# Swaps in a nanobody against a YCII-related protein

The target is a bacterial YCII-related domain-containing protein.

Target sequence: MKYVLMFVDTEEYAKELEALSPAELEDVYQRVNQWFIDHAAKIRNSGSKLQGASSATTVRLDGPEPVTTDGPFMEGKEVISGFTEIEVENLDEALRMVKTWPACPVVEIRPVES

Starting nanobody, numbered sequentially along its chain: QVQLVESGGGLVQVGGSLRLSCVVSGSIASFNTMGWYRQAPGKRREMVADISSSGTTHYAGSVKGRFTISRDNAKKTSYLQMNNVKPEDTGVYYCRLGWWLDYWGQGTQVTVSS

Predicted structure:
């Protein structure tokens, strides 16, 4: 079964990272690197790390004319910061994998429609 | 432990060519981006080029058509071929391992002389 992992940042997490010493920040990157090494066989597509939500442009198409606005489609404290696609046997396997994620505080697991 | 080591910097005449290399040591996730950045004295570090693990490239406008980035995944090495160099290309060139990671090399000096 395929799932998209949506990695979600918060302003609070970004501030925590900025406050880390260089050694502490290096440890975060080493743990992230190890997580991708450990799960390499389950990762099917390269995802992308996204720029911050302030760089977004939203187009709404549900009215008589398109409306374009600066910013993300949802104003909120949680912001999608990246994604990857995994292939695992079931949701329980996806949960075990994601529960070991060492960085951003929220991960959404979304099944891919087949 | 992941380390990045640049080589190939030095003195080059205007209009000349130089090839930079960056070797990554230690275990790294296959899902990464290798990049080159540069910093001239008194200026901010700027992106020069990057290349994904699948071979997709991006270039700064100031170097497009003159510089070529490539990588050898088996050797965990990236290359920056610098052709038709200009005085404004002078600076310290840093290798970066990006995407979900943020590892940097110590830099290698490139000096373009007239």
């Amino acid at each position: 079964m395929k799932y998209v992992l949506m990695f979600v940042d918060t302003e609070e997490y970004a501030k925590e990272l900025e406050a880390l010493s260089p050694a502490e920040l290096e440890d975060v990157y080493q743990r992230v690197n190890q997580w991708f090494i450990d799960h390499a066989a389950k990762i099917r597509n390269s995802g992308s790390k996204l720029q911050g939500a302030s760089s977004a442009t939203t187009v709404r198409l549900d009215g008589p004319e398109p409306v374009t606005t600066d910013g993300p489609f949802m104003e909120g404290k949680e912001v999608i910061s990246g994604f990857t696609e995994i292939e695992v046997e079931n949701l329980d396997e996806a949960l075990r994998m994601v529960k070991t994620w060492p960085a951003c505080p929220v991960v959404e697991i979304r099944p891919v429609e087949s | 432990q992941v380390q990045l080591v640049e080589s190939g910097g030095g003195l080059v005449q205007v209009g000349g060519s130089l090839r930079l290399s960056c070797v990554v040591s230690g275990s790294i996730a296959s899902f990464n981006t290798m990049g080159w950045y540069r910093q001239a004295p008194g200026k901010r570090r700027e992106m020069v080029a990057d290349i994904s693990s699948s071979g997709t490239t991006h270039y700064a406008g100031s170097v497009k058509g003159r510089f070529t980035i490539s990588r050898d995944n088996a050797k965990k090495t990236s290359y920056l071929q610098m052709n038709n160099v200009k005085p404004e290309d002078t600076g310290v060139y840093y290798c970066r391992l990006g995407w979900w990671l943020d590892y940097w090399g110590q830099g290698t000096q490139v000096t373009v002389s007239s």

Every structure and binding outcome here comes from prediction, and none has been measured.

## The binder's CDR loops

Q: Would you expect I28M and F31T in CDR1, together with W99L in CDR3, to help the starting binder engage the target?

A: No, they are predicted to hinder engagement. Neither design settles into a reliable position on the target, so contacts cannot explain the loss, and no single swap can be blamed. The starting design remains the parent, the best design so far, on which the next candidate is built.

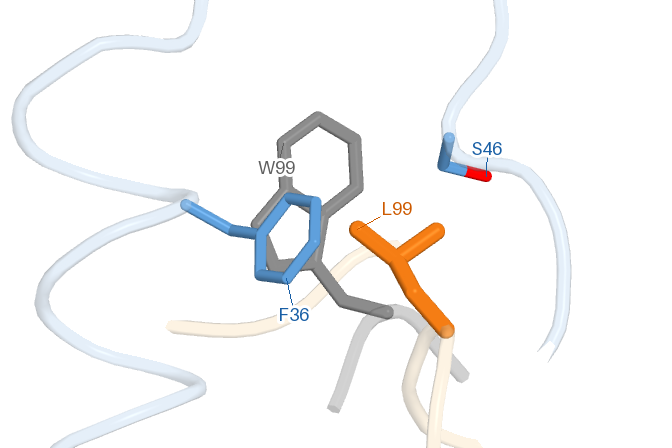
W99L near target F36 and S46, with the parent laid onto the candidate's pose, the old side chain in gray, the new one in orange and target residues in blue. Throughout, dashed lines are the polar contacts of just the one model drawn; the discussion ignores those that don't recur across predictions.

Q: How does S53K, in the binder's CDR2, change affinity for the target?

A: It lowers predicted affinity. A small hydroxyl side chain becomes long and positively charged, but with no dependable complex before or after, the cause is unclear.

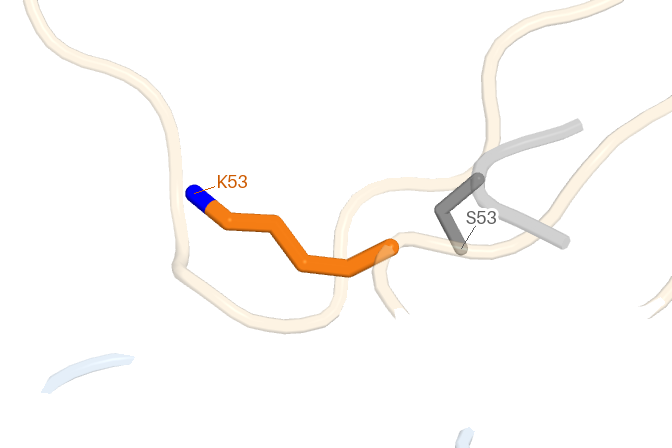
S53K, with no target residue near enough to draw.

Q: Would you keep or drop the candidate with N32D in CDR1?

A: Drop it; modelled binding suffers. The swap adds a negative charge with little change in shape, and the binder's placement stays too uncertain to say why that matters.

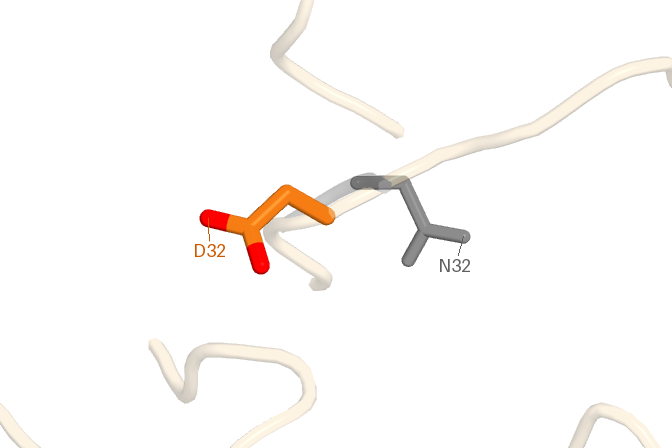
N32D, with the parent laid onto the candidate's pose and no target residue in range.

Q: How does D102V, in CDR3, alter the way the binder recognises the target?

A: Recognition is predicted to worsen. Trading an acid for a branched hydrophobic group yields no trustworthy interface to interpret, and the parent stands.

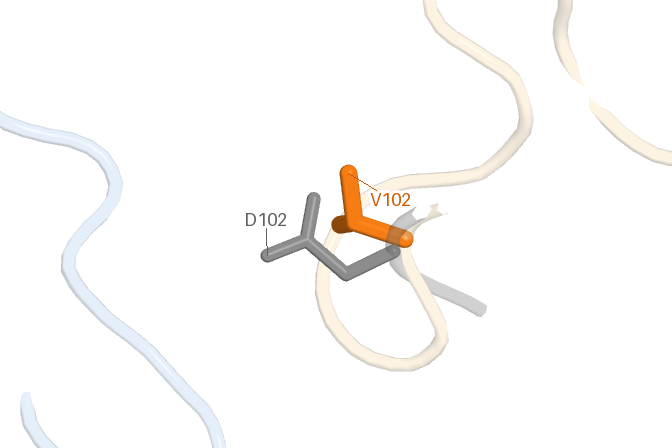
D102V, with the parent laid onto the candidate's pose and no target residue nearby.

Q: Would you expect I28N, in CDR1, to help this binder engage the target?

A: No, the prediction is poorer engagement. A polar amide replaces a hydrophobic side chain, but the binding mode is still unresolved and offers no explanation. The swap is dropped.

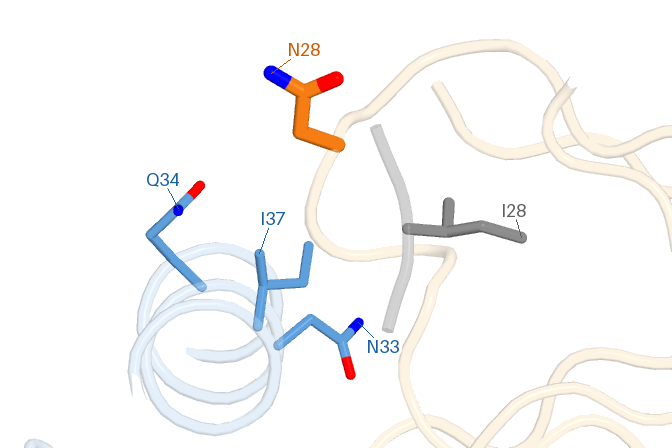
I28N with target N33, Q34 and I37.

Q: How do A29Y and F31I in CDR1, combined with L101F in CDR3, change affinity?

A: They raise predicted affinity, and this candidate becomes the parent. The binder now takes up a well-defined position. Its Y29 lies against target F36, I37, A40, I43 and S46, and hydrogen-bonds through its backbone to target N33. Binder F101 rests on target Y29, V32 and K49, while binder I31 makes no lasting contact.

A tyrosine ring can cover a mostly hydrophobic patch far better than alanine can, which makes A29Y a plausible contributor. The three swaps arrive together, however, so the credit belongs to the set.

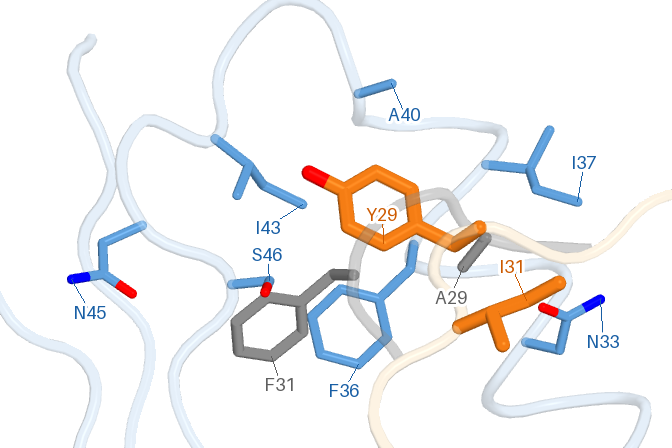
A29Y and F31I with target N33, F36, I37, A40, I43, N45 and S46.

## Along the target helix

Q: Would you keep or drop the candidate with Y29R in the binder's CDR1?

A: Drop it; binding is expected to weaken. The parent's tyrosine covers target F36, I37 and A40 on the helix and reaches the loop beyond, whereas the arginine candidate has no reliable placement. Arginine is also large, but its flexible, charged side chain probably suits this nonpolar surface poorly.

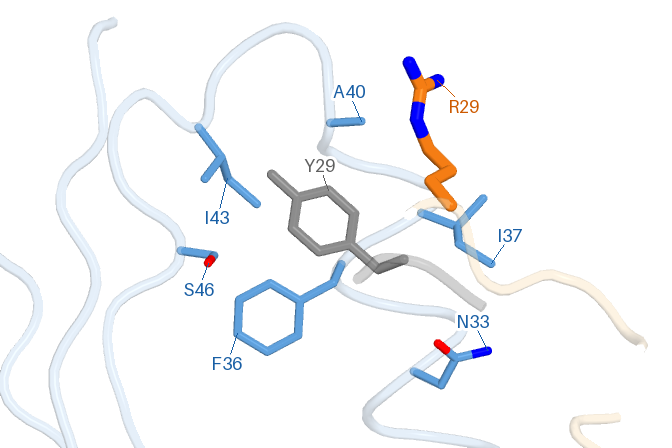
Y29R laid onto the parent's pose, with target N33, F36, I37, A40, I43 and S46.

Q: How does Y103N, in CDR3, alter the way the binder recognises the target?

A: Modelled recognition worsens sharply, so the parent stays. Binder Y103 leans on target Y29 and hydrogen-bonds to that residue's backbone. With asparagine, the complex becomes uncertain. Asparagine can form hydrogen bonds too, but it likely lacks the reach and broad surface needed here.

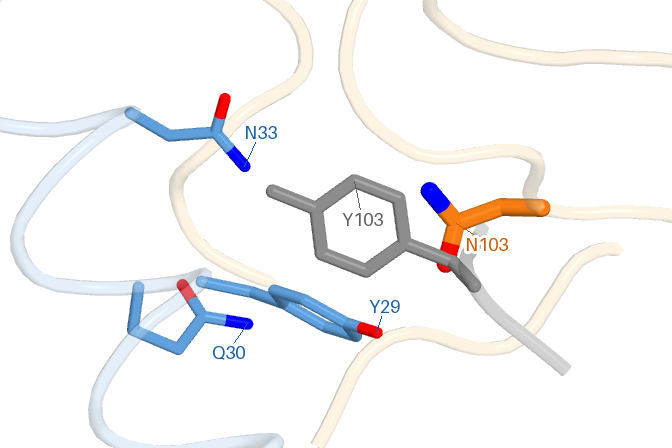
Y103N with target Y29, Q30 and N33.

## CDR3 and CDR2

Q: Would you expect G98S, in CDR3, to help this binder engage the target?

A: Yes, it is predicted to help, and S98 is carried forward. Neither glycine nor serine holds a contact with the target, so the gain has no direct explanation at the interface. Serine allows less backbone freedom and may steady the loop just before binder W99 and W100.

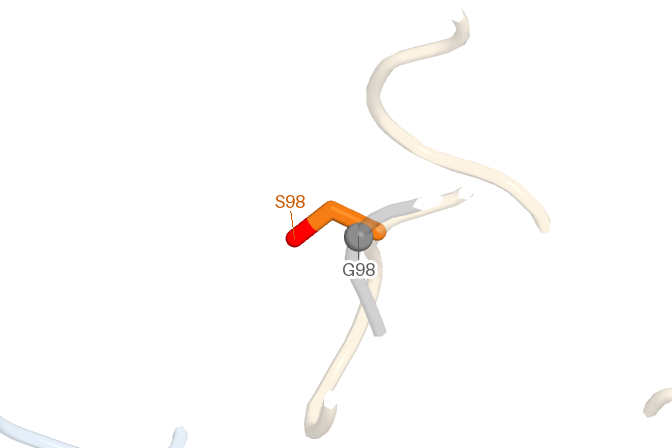
G98S, with no target residue close enough to show.

Q: How does F101G, in the binder's CDR3, change affinity for the target?

A: Computed affinity rises, and G101 joins the parent. Phenylalanine sits against target Y29, V32 and K49, while glycine only grazes Y29 and K49. Meanwhile, binder Y103 gains contact with target Q30. Removing the ring may let neighbouring residues settle more favourably, which would mean that a side chain can touch the target and still cost more than it contributes.

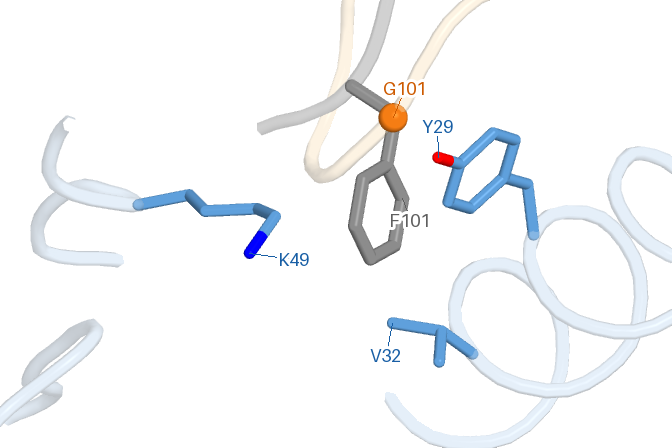
F101G with target Y29, V32 and K49.

Q: Would you keep or drop the candidate with H58D in CDR2?

A: Keep it; predicted binding improves, making this the new parent. Binder position 58 has no persistent contact with the target as either histidine or aspartate. An effect of the added negative charge at a distance is possible, but the contacts leave the gain unexplained.

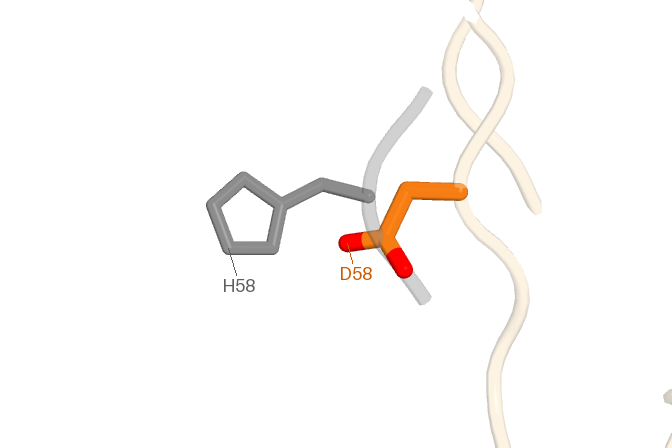
H58D, with no target residue within drawing distance.

Q: How does Y103M, in CDR3, alter the way the binder recognises the target?

A: Recognition is expected to worsen, and the parent keeps Y103. Methionine still meets target Y29 and Q30, but gives up the contact with target E26 and the hydrogen bond to the backbone of target Y29. Elsewhere, binder W99 no longer presses on target N33, nor binder W100 on target F83.

Taken with Y103N, this suggests that the site favors a ring and a hydroxyl together, since neither a short polar group nor a flexible hydrophobic one matches tyrosine.

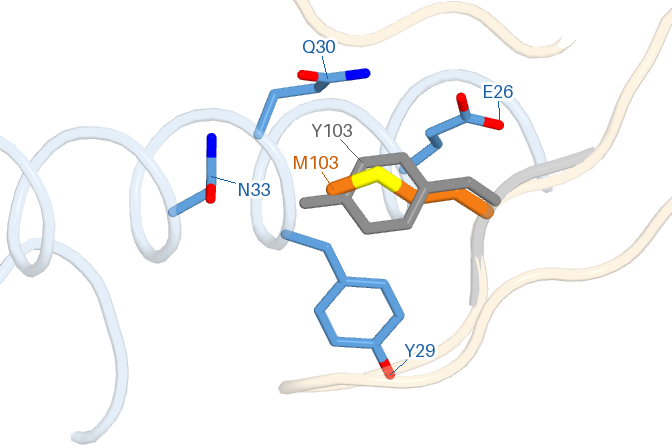
Y103M with target E26, Y29, Q30 and N33.

## CDR1 and the middle of CDR3

Q: Would you expect Y29A in CDR1, with S98P and G101I in CDR3, to help this binder engage the target?

A: No, they are predicted to hinder engagement severely, and all are dropped. The candidate loses its defined position on the target. Alanine removes the ring that covers the patch around target F36 and I37. Proline constrains the backbone at a position with no stable target contact, and isoleucine adds bulk where glycine just brushes target Y29 and K49. Any of these could hurt, and their effects cannot be separated here.

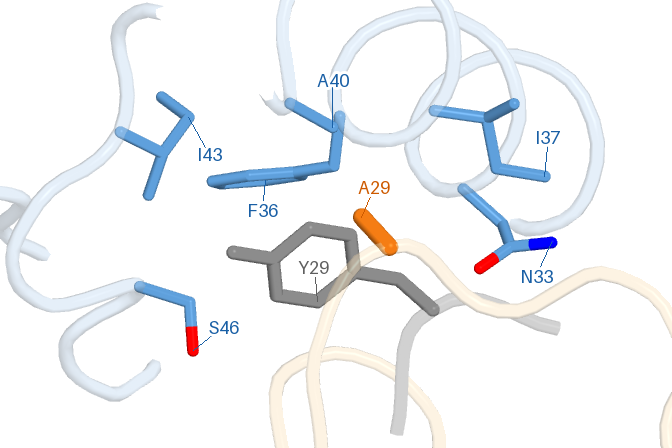
Y29A with target N33, F36, I37, A40, I43 and S46.

Q: How does G101L, which restores the starting residue at this CDR3 position, change affinity?

A: It greatly lowers modelled affinity, so glycine stays. Leucine makes fuller contact with target Y29 than glycine does and also reaches target V32. However, packing is lost between binder W99 and target N33, binder W100 and target V32, and binder Y103 and target E26. As with phenylalanine, the likely reading is that bulk here competes with the neighbouring aromatic residues for room.

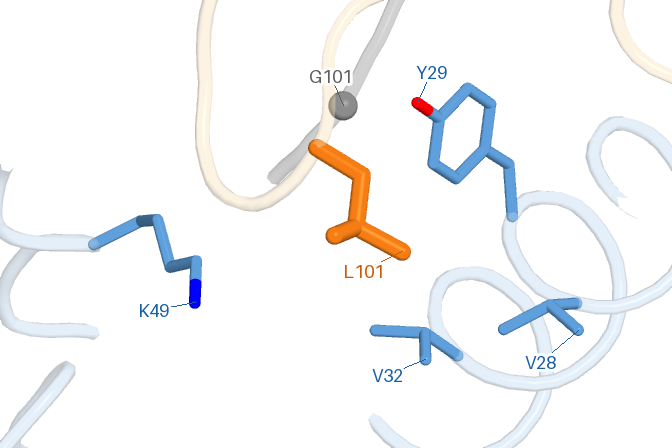
G101L with target V28, Y29, V32 and K49.

Q: Would you keep or drop the candidate with I28L in CDR1?

A: Drop it; predicted binding suffers badly. Binder I28 only skims target N33 and I37, yet its isomer leucine leaves the complex unresolved. Such light contacts do not account for so large a loss. Isoleucine branches closer to the backbone and may help shape the loop that presents binder Y29.

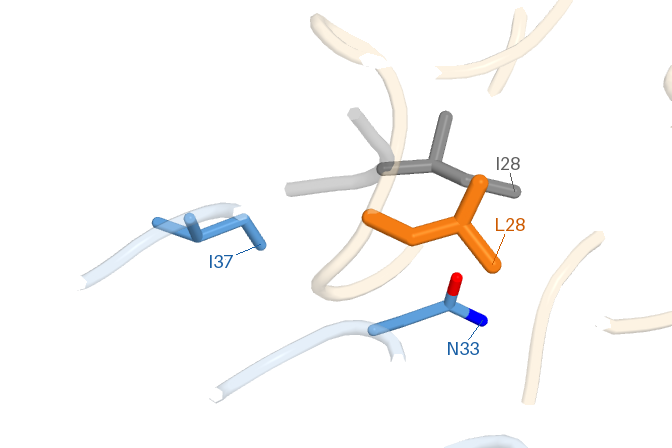
I28L with target N33 and I37.

Q: How does W100S, in CDR3, alter the way the binder recognises the target?

A: Recognition becomes far worse in the prediction, and the swap is rejected. Binder W100 nestles among target F7, V32, F36, S48, K49, G82, F83 and W101, spanning helix, strand and loop residues. With serine, no reliable binding mode remains. A small polar group presumably leaves this aromatic-rich pocket unfilled.

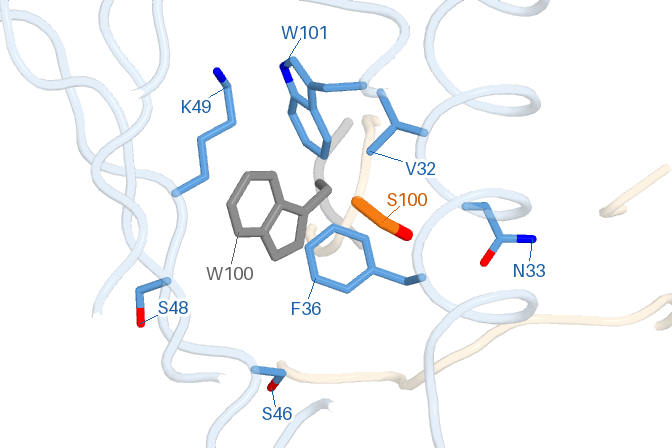
W100S with target V32, N33, F36, S46, S48, K49 and W101.

Q: Would you expect W100T, at the same position, to help this binder engage the target?

A: No, computed engagement is much poorer, and tryptophan is retained. Once again, the parent's extensive pocket contacts give way to an uncertain placement. Threonine has a methyl group that serine lacks, but that is probably far too little to stand in for an indole ring.

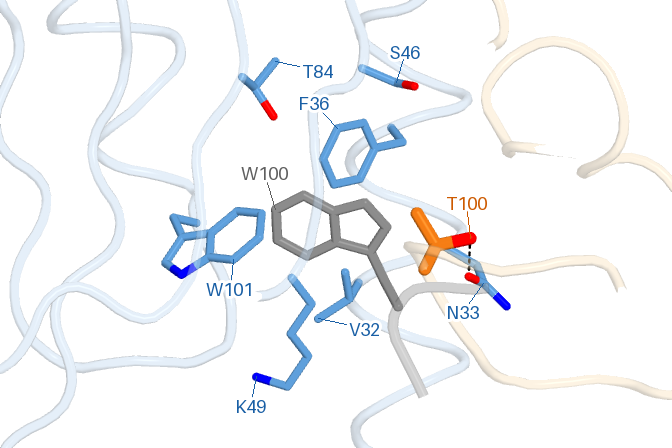
W100T with target V32, N33, F36, S46, K49, T84 and W101.

Q: How does I28E, in the binder's CDR1, change affinity for the target?

A: Predicted affinity falls steeply, so the parent is unchanged. Isoleucine lightly touches target N33 and I37, while the glutamate candidate cannot be placed with confidence. Charge alone is an incomplete explanation, because neutral leucine also does far worse. A need for isoleucine's particular shape would fit both results, as well as the earlier loss with I28N.

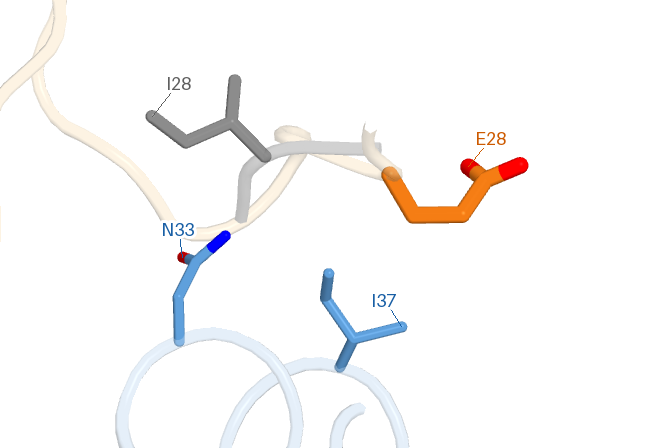
I28E with target N33 and I37.

## The whole interface

The best design overall carries A29Y, F31I, H58D, G98S and L101G relative to the start. It is predicted to bind far better than the starting nanobody, with a confidently modelled interface.

Final sequence: QVQLVESGGGLVQVGGSLRLSCVVSGSIYSINTMGWYRQAPGKRREMVADISSSGTTDYAGSVKGRFTISRDNAKKTSYLQMNNVKPEDTGVYYCRLSWWGDYWGQGTQVTVSS

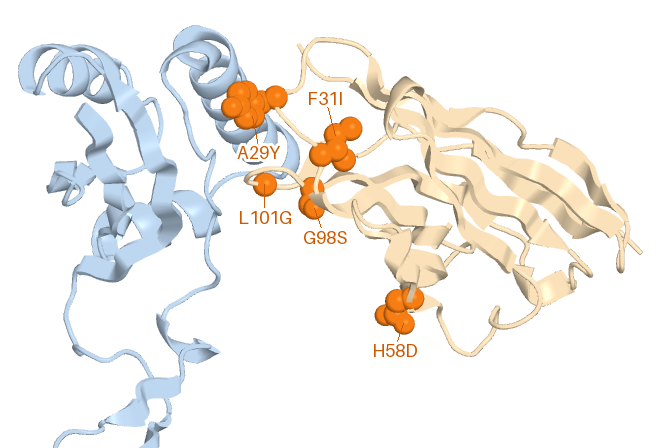
The final complex, with the target in pale blue, the binder in pale orange and side chains that differ from the start as orange spheres.

Against this target, the predictions favor an interface carried by aromatic side chains. Binder W100 fills the pocket lined by target F7, V32, F36, F83 and W101. A tyrosine at binder position 29 covers the hydrophobic patch around target I37, and another at 103 lies along target E26, Y29 and Q30 while hydrogen-bonding to the helix backbone. Binder W99 meets target F36 and S46 and hydrogen-bonds to target N33, though it is never swapped alone. Backbone hydrogen bonds from binder S27 and Y29 to target N33, and from binder V2 to target Q30, add polar support, with binder Q1 also resting on that glutamine.

Around this core, the predictions favor a binder with isoleucine at 28, serine at 98, glycine at 101 and aspartate at 58, even though these touch the target little or not at all. They argue against non-aromatic replacements at binder positions 29, 100 and 103, against a bulky side chain at 101, and against even a conservative swap to leucine at 28.